Side-chain changes in a minibinder against methylated-DNA--protein-cysteine methyltransferase

The target was methylated-DNA--protein-cysteine methyltransferase from leotiomyceta.

Target sequence: MHDPQRVYTHLLCIPAGAVTSYAILARQLSSSPRAVGGALRKNPYAPKVPCHRVIAANGFVGGFMGDWQKAPSGINQSKKLDLLKAEGVDFTPEGKLIEKEHVWFKGPWKR

Starting binder sequence: MEEIVREAARIIDDLELAAEDLIFFIEETLEYGGGLSEERRRELRRKLREGRRLLREYRRANQ

Predicted complex (target, then binder):
């Protein structure tokens, strides 16, 4: 899967207040978490196309601690956390998702 | 009973994708994660090598 537009249209299905994982999204796209991550990093439509709603499968928000100011997409970890908190998705100070009912979006992916 | 087998296969495929997800997470942490000690970086590199090895072996056994 080399068309990032399919990634972006799928991102639009994720509502505010929910997150998905690279693995869940990759499965839907018949792709890989690495390929998905690449498309998210290059997203020129952030945050309207909500790449910030994709986190690691273990619930960690991302690995940009300490160097977040140089994030390739213009959405660093700090901005990602700010956007998610504004949407009602909270993380511990260590960057781990605080689980609550229905926070994990697994579909539907159709429009 | 066929439904149960189909669901089990889906779960197994989901676990492979979750492993790739977490390997990707570790790789990004090493590349972009500031403030990590060299000891912590060595630990993450060791886990990354082990995770990649296990995933490779799993794929060979299931190919």
């Amino acid at each position: 899967m080399h068309d990032p537009q399919r990634v972006y249209t799928h991102l639009l299905c994720i509502p505010a207040g929910a997150v998905t994982s690279y693995a869940i999204l990759a499965r839907q796209l018949s792709s890989s978490p690495r390929a998905v991550g690449g498309a998210l990093r290059k997203n020129p439509y952030a945050p309207k196309v909500p790449c910030h709603r994709v986190i690691a499968a273990n619930g960690f928000v991302g690995g940009f601690m300490g160097d977040w100011q140089k994030a390739p997409s213009g959405i660093n970890q700090s901005k990602k956390l700010d956007l998610l908190k504004a949407e009602g998705v909270d993380f511990t100070p260590e960057g781990k998702l605080i689980e609550k009912e229905h926070v994990w979006f697994k579909g539907p992916w159709k429009r | 009973m066929e439904e149960i087998v189909r669901e089990a296969a889906r779960i197994i495929d989901d676990l492979e994708l979750a492993a790739e997800d977490l390997i990707f997470f570790i790789e990004e942490t090493l590349e972009y994660g500031g403030g990590l000690s060299e000891e912590r970086r060595r630990e993450l590199r060791r886990k990354l090598r082990e995770g990649r090895r296990l995933l490779r072996e799993y794929r060979r056994a299931n190919q």

All structures and binding outcomes described here were computed rather than measured.

(1) The first candidate changed phenylalanine 25 to glutamine and threonine 29 to serine in the binder's second helix. Their original contacts were unknown, because the starting design could not be placed reliably. The candidate was predicted to engage the target more strongly and became the baseline. Its Gln25 lay against target Tyr22 and Ala56, while its Ser29 grazed target Gly63 and Phe64. Smaller side chains may have let the helix settle.

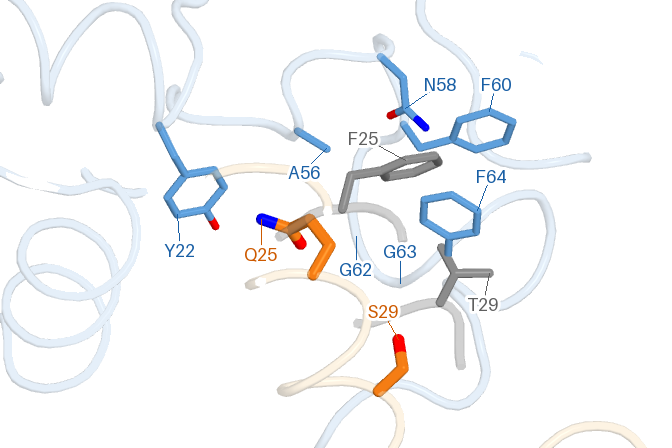
Phenylalanine 25 to glutamine and threonine 29 to serine near target Tyr22, Ala56 and Phe64, with old side chains gray, new ones orange and target residues blue. Each close-up shows one of several predicted models, with close polar atoms joined by dashes; some don't hold up in repeat predictions, and the text doesn't count them.

(2) Isoleucine 12 to phenylalanine, leucine 15 to glutamate and glutamate 38 to proline altered positions without lasting target contact. The set was predicted to benefit binding and was carried forward. The binder shifted, and its loop residue Phe12 met target Ile24, Trp104 and Lys106. As the only mutated residue to make contact, the ring plausibly helped by covering nonpolar surface, though it was not tested alone.

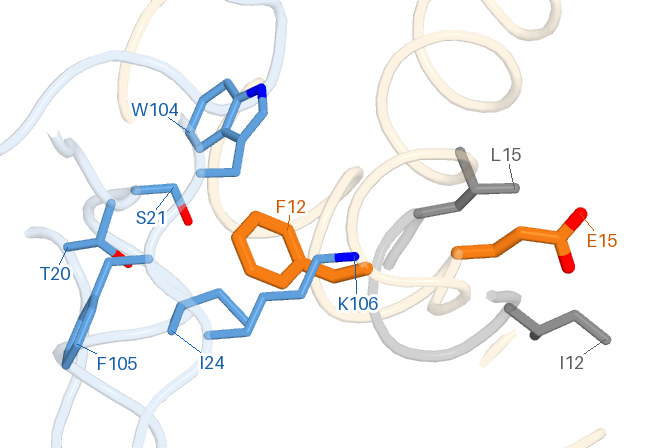
Isoleucine 12 to phenylalanine and leucine 15 to glutamate, with the old binder laid onto the new pose, near target Ile24, Trp104 and Lys106.

(3) Leucine 22 to lysine and glutamine 25 to isoleucine replaced second-helix residues that touched target Asn58 and target Tyr22, Ala56 and Phe64, respectively. The pair left the predicted hold far looser than the baseline's. No reliable placement emerged, so any cost from the new charge or the branched side chain remained conjecture.

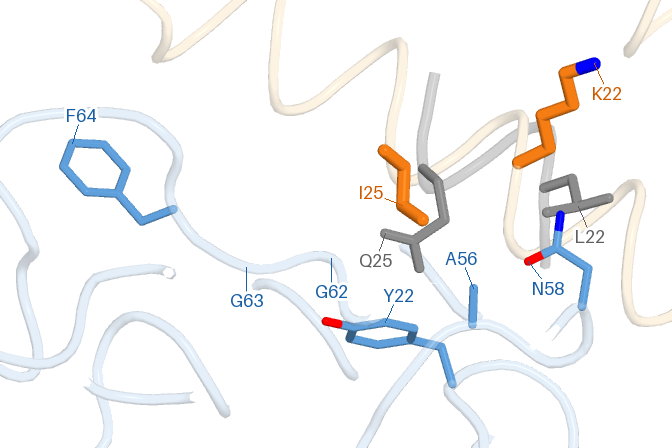
Leucine 22 to lysine and glutamine 25 to isoleucine near target Tyr22, Ala56, Asn58 and Phe64.

(4) Aspartate 14 to asparagine altered a loop residue salt-bridged to target Arg27, and phenylalanine 24 to glutamine replaced a ring resting on target Tyr22, Pro33 and Arg34. With both in place, predicted binding was weaker. The binder's Asn14 lost contact and its Gln24 no longer reached target Tyr22. Binder Glu16 took over the salt bridge, so the missing ring may have mattered more.

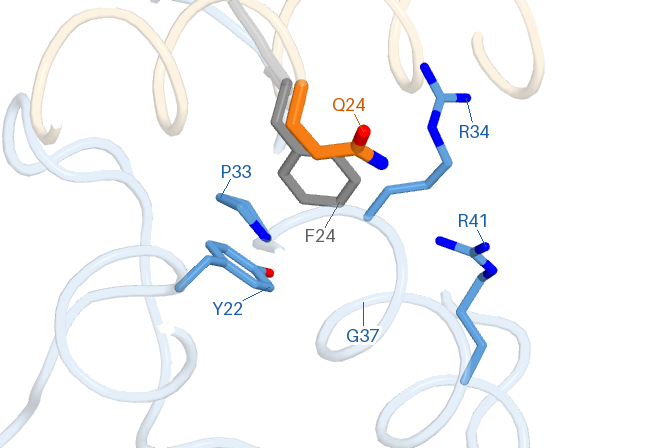
Phenylalanine 24 to glutamine near target Tyr22, Pro33 and Arg34.

(5) Phenylalanine 12 to tyrosine was paired with aspartate 21 to isoleucine. The ring had touched target Ile24, Trp104 and Lys106, and the aspartate had hydrogen-bonded to the backbone of target Tyr22, Ala23 and Ala57. In predicted binding, this was a large step backward, and the binder had no dependable position. Isoleucine's inability to form those hydrogen bonds was a likely cause.

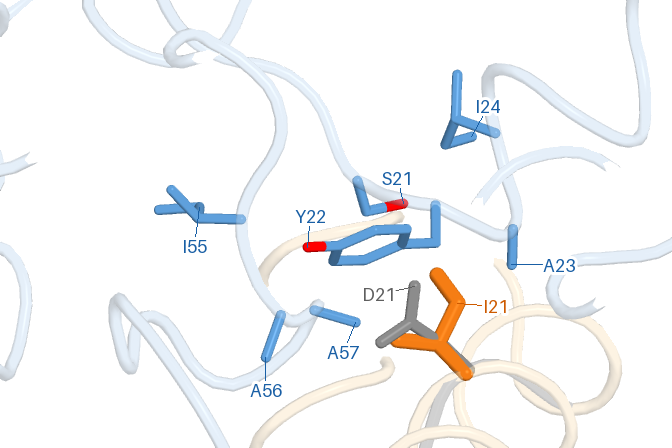
Aspartate 21 to isoleucine, with the candidate laid onto the earlier design's pose, near target Tyr22, Ala23 and Ala57.

(6) Aspartate 21 to tyrosine changed the same residue, and serine 29 to methionine replaced one hydrogen-bonded to the backbone of target Phe64. The combination was computed to be highly unfavorable for binding. Again the binder could not be placed, suggesting that bulky side chains could not substitute for short ones reaching the target's backbone.

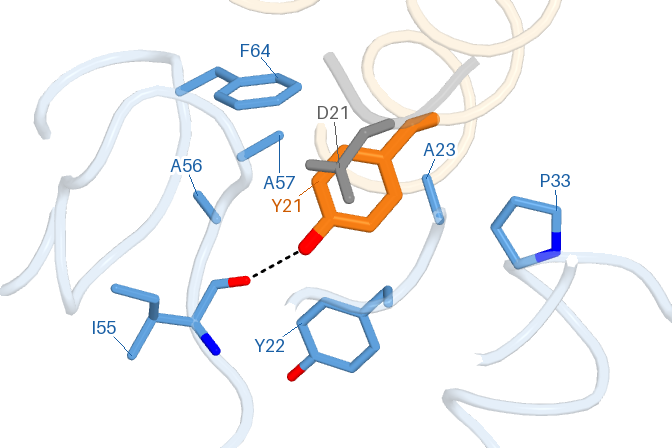
Aspartate 21 to tyrosine near target Tyr22, Ala23 and Ala57.

(7) Alanine 18 to isoleucine enlarged a second-helix residue with no persistent contact, and lysine 47 to leucine replaced a third-helix residue lying against target Phe64. This candidate was predicted to engage the target far more strongly and became the baseline. Its Ile18 reached target Ala57, and its Leu47 kept the contact with target Phe64. Binder Phe12 traded target Trp104 for Ala23 and Arg27, while binder Leu17 gained target Pro33. Both mutations probably matched nonpolar surface better, though their shares could not be separated.

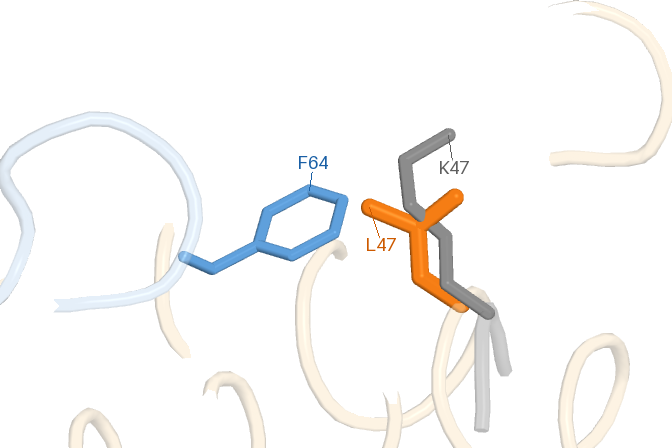
Lysine 47 to leucine beside target Phe64.

(8) Arginine 10 to tyrosine replaced the first-helix salt-bridge partner of target Glu99, and leucine 22 to tryptophan enlarged a residue touching target Asn58 and Phe64. The pair was predicted to be strongly detrimental. The binder's Tyr10 made no lasting contact, its Trp22 only brushed target Asn58, and its Ile18 left target Ala57. Lost charge pairing and excess bulk could both have contributed.

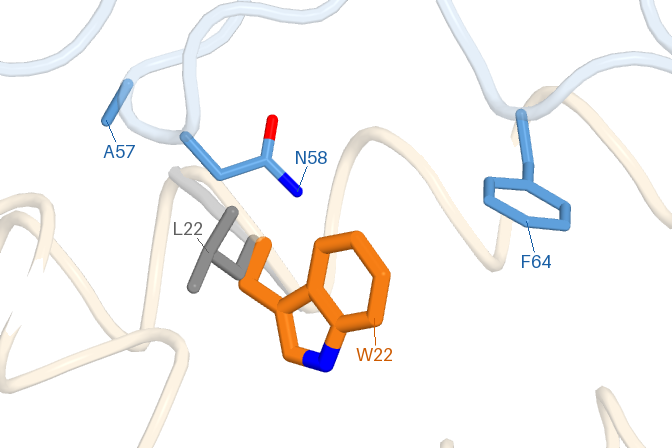
Leucine 22 to tryptophan near target Ala57, Asn58 and Phe64.

(9) Leucine 22 to phenylalanine, at the same site, came with leucine 36 to phenylalanine and arginine 40 to histidine. The latter two positions met target Asp67, the arginine through a salt bridge. The mutations left the modelled hold far looser. All three new side chains touched the target, but the salt bridge vanished and binder Phe12 and Leu17 lost contacts. Aromatic contact apparently did not compensate.

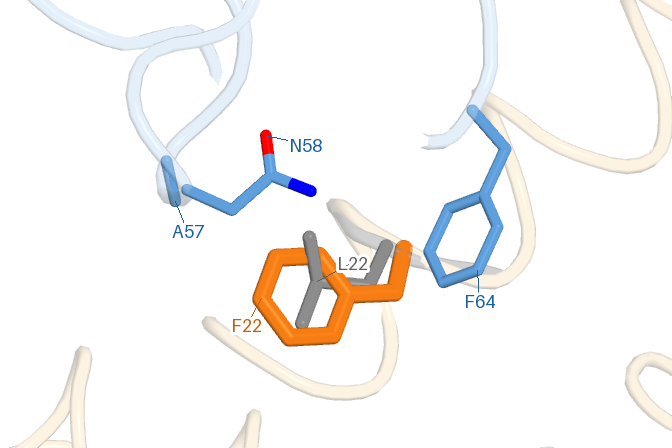
Leucine 22 to phenylalanine near target Ala57, Asn58 and Phe64.

(10) Aspartate 14 to glutamate lengthened the partner of target Arg27, and leucine 17 to tyrosine replaced a residue lying against target Ala23, Arg27 and Pro33. With these in place, predicted binding was far weaker. The binder's Glu14 scarcely reached the arginine, which paired with binder Asp13 instead. The tyrosine exchanged target Pro33 for Ala26, and binder Ile11 lost its contacts. The larger side chains may have displaced this end of the binder.

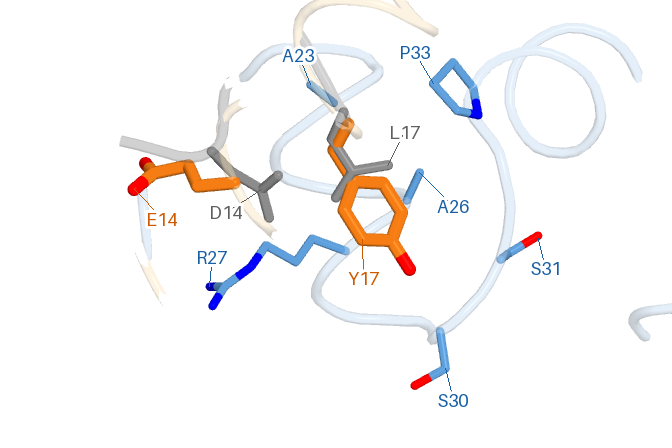
Aspartate 14 to glutamate and leucine 17 to tyrosine near target Ala23, Arg27 and Pro33.

(11) Arginine 10 to proline, isoleucine 11 to leucine and leucine 36 to methionine changed residues contacting target Glu99, target Trp104 and Lys106, and target Asp67, respectively. The set was a large step backward in predicted binding. The latter two positions kept their partners, but the salt bridge to target Glu99 disappeared and binder Ile18 left target Ala57. Both losses echoed candidate 8, pointing to the arginine, although proline may also have disturbed the helix.

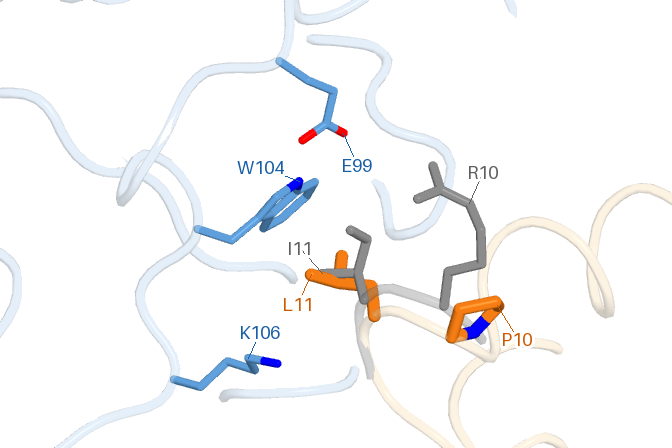
Arginine 10 to proline and isoleucine 11 to leucine near target Glu99, Trp104 and Lys106.

(12) Glutamate 20 to glutamine altered a residue touching target Pro33, while isoleucine 26 to valine and leucine 47 to methionine altered two touching target Phe64. The set was predicted to be about neutral for binding, and the baseline stood. All three kept their partners, suggesting that these contacts tolerated conservative changes.

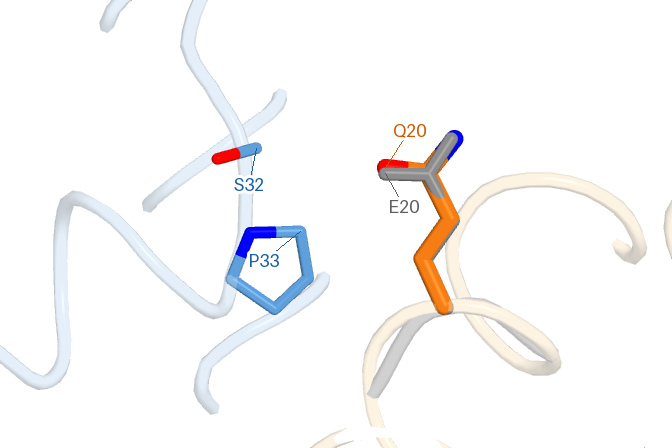
Glutamate 20 to glutamine near target Ser32 and Pro33.

(13) Glutamine 25 to leucine replaced the residue against target Tyr22, Ala56 and Phe64. Serine 29 to threonine added a methyl group to the residue that bonded to the backbone of target Phe64 and touched target Asp67. The candidate was predicted to engage the target far less strongly. The hydrogen bond survived, but the leucine missed target Phe64, and binder Phe12 and Leu17 lost contacts. Branched side chains may have seated the helix differently.

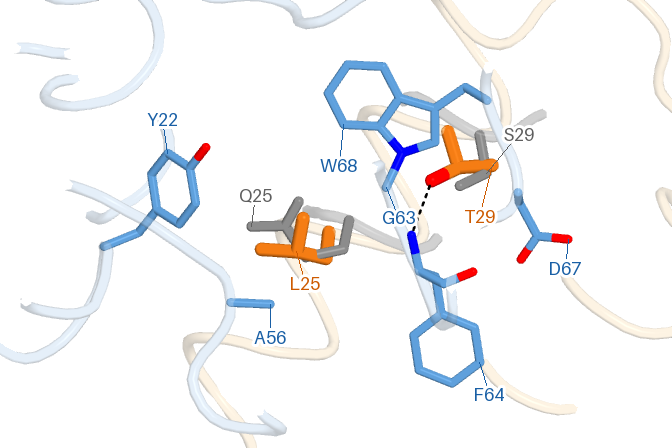
Glutamine 25 to leucine and serine 29 to threonine near target Tyr22, Ala56, Phe64 and Asp67.

(14) Isoleucine 26 to tryptophan enlarged a residue against target Phe64, and glutamate 28 to isoleucine replaced the salt-bridge partner of target Arg41. The pair was computed to be detrimental to binding. The binder shifted, and although its Ile28 reached target Phe64, its Leu22, Gln25, Trp26 and Ser29 positions lost their interactions there. The indole, which only skimmed target Asn58, may have been too large, and the lost salt bridge may have added to the cost.

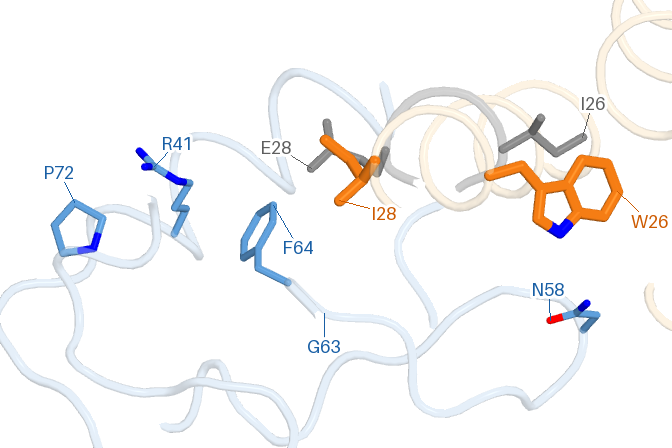
Isoleucine 26 to tryptophan and glutamate 28 to isoleucine near target Arg41, Asn58 and Phe64.

(15) Isoleucine 11 to methionine changed the residue meeting target Trp104 and Lys106, and glutamine 25 to arginine changed the one meeting target Tyr22, Ala56 and Phe64. Together they left the predicted hold looser. The methionine preserved its contacts, whereas the arginine missed target Phe64, perhaps because a long, charged side chain fitted poorly.

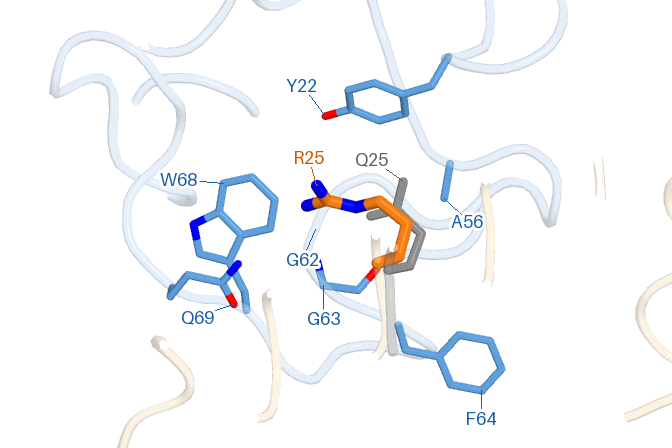
Glutamine 25 to arginine near target Tyr22, Ala56 and Phe64.

(16) Glutamine 25 to aspartate and serine 29 to glutamine again changed the binder residues spanning target Tyr22, Ala56, Phe64 and Asp67. With both in place, modelled binding was far weaker. The aspartate missed target Tyr22, the new glutamine lacked serine's backbone hydrogen bond, and binder Leu36 left target Asp67. A negative charge against largely nonpolar surface was a plausible liability.

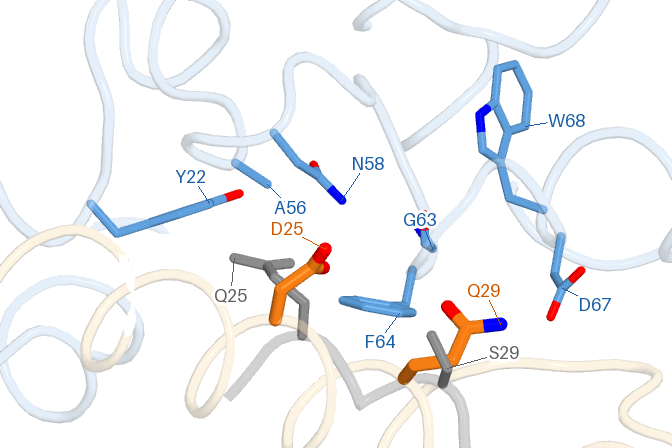
Glutamine 25 to aspartate and serine 29 to glutamine near target Tyr22, Ala56, Phe64 and Asp67.

(17) Glutamine 25 to serine and serine 29 to glutamine, at those same sites, came with glycine 34 to alanine in a loop grazing target Gln69. In predicted binding, this was neither a clear gain nor a loss, and the baseline stood. The binder shifted, giving up contacts with target Phe64 and Arg41, while its Gln29 met target Phe60 and its Ala8 and Leu22 reached target Ala57. The small serine may have allowed this alternative fit, so glutamine at binder position 29 was not necessarily harmful.

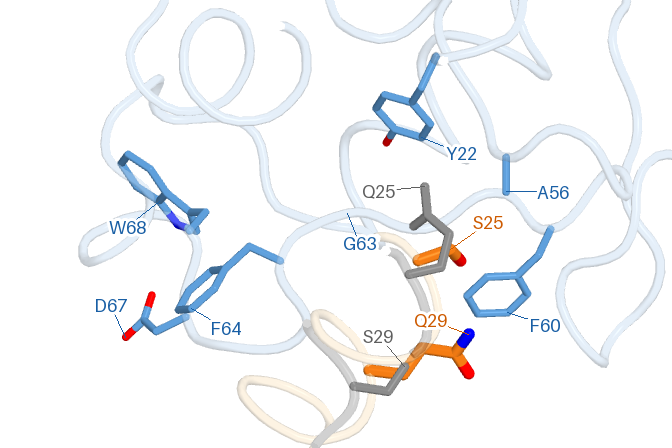
Glutamine 25 to serine and serine 29 to glutamine near target Ala56, Phe60 and Phe64.

The best design overall was candidate 7, carrying the mutations of candidates 1, 2 and 7. It had a confidently modelled interface and was predicted to bind far better than the start.

Final binder sequence: MEEIVREAARIFDDEELIAEDLIFQIEESLEYGGGLSPERRRELRRLLREGRRLLREYRRANQ

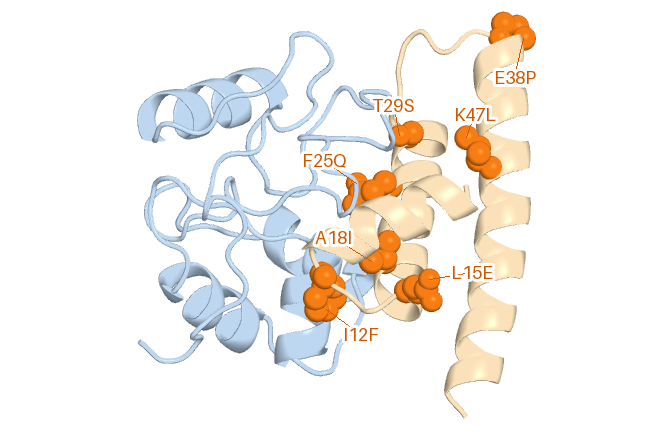
The final complex, with the target pale blue, the binder pale orange and side chains that differ from the start as orange spheres.

The predictions favored a binder whose second helix carried most of the interface, with Asp21 hydrogen-bonding to the backbone of target Tyr22, Ala23 and Ala57. They favored aromatic rings at binder positions 12 and 24, facing target Ile24 and Tyr22 respectively, and medium-sized aliphatic side chains at 17, 18, 22, 26 and 47, covering target Pro33, Ala57 and Phe64. Neutral, polar Gln25 and Ser29 suited the binder's final pose. Around these contacts, the preferred design paired its Arg10, Asp14, Glu27, Glu28 and Arg40 with target Glu99, Arg27, Arg34, Arg41 and Asp67, respectively.

The predictions disfavored candidates that replaced binder Asp21, removed salt bridges, put aromatic bulk at binder positions 17, 22 or 26, or put charged or branched side chains at 25. Because the mutations always came in groups, each of these preferences remained an inference.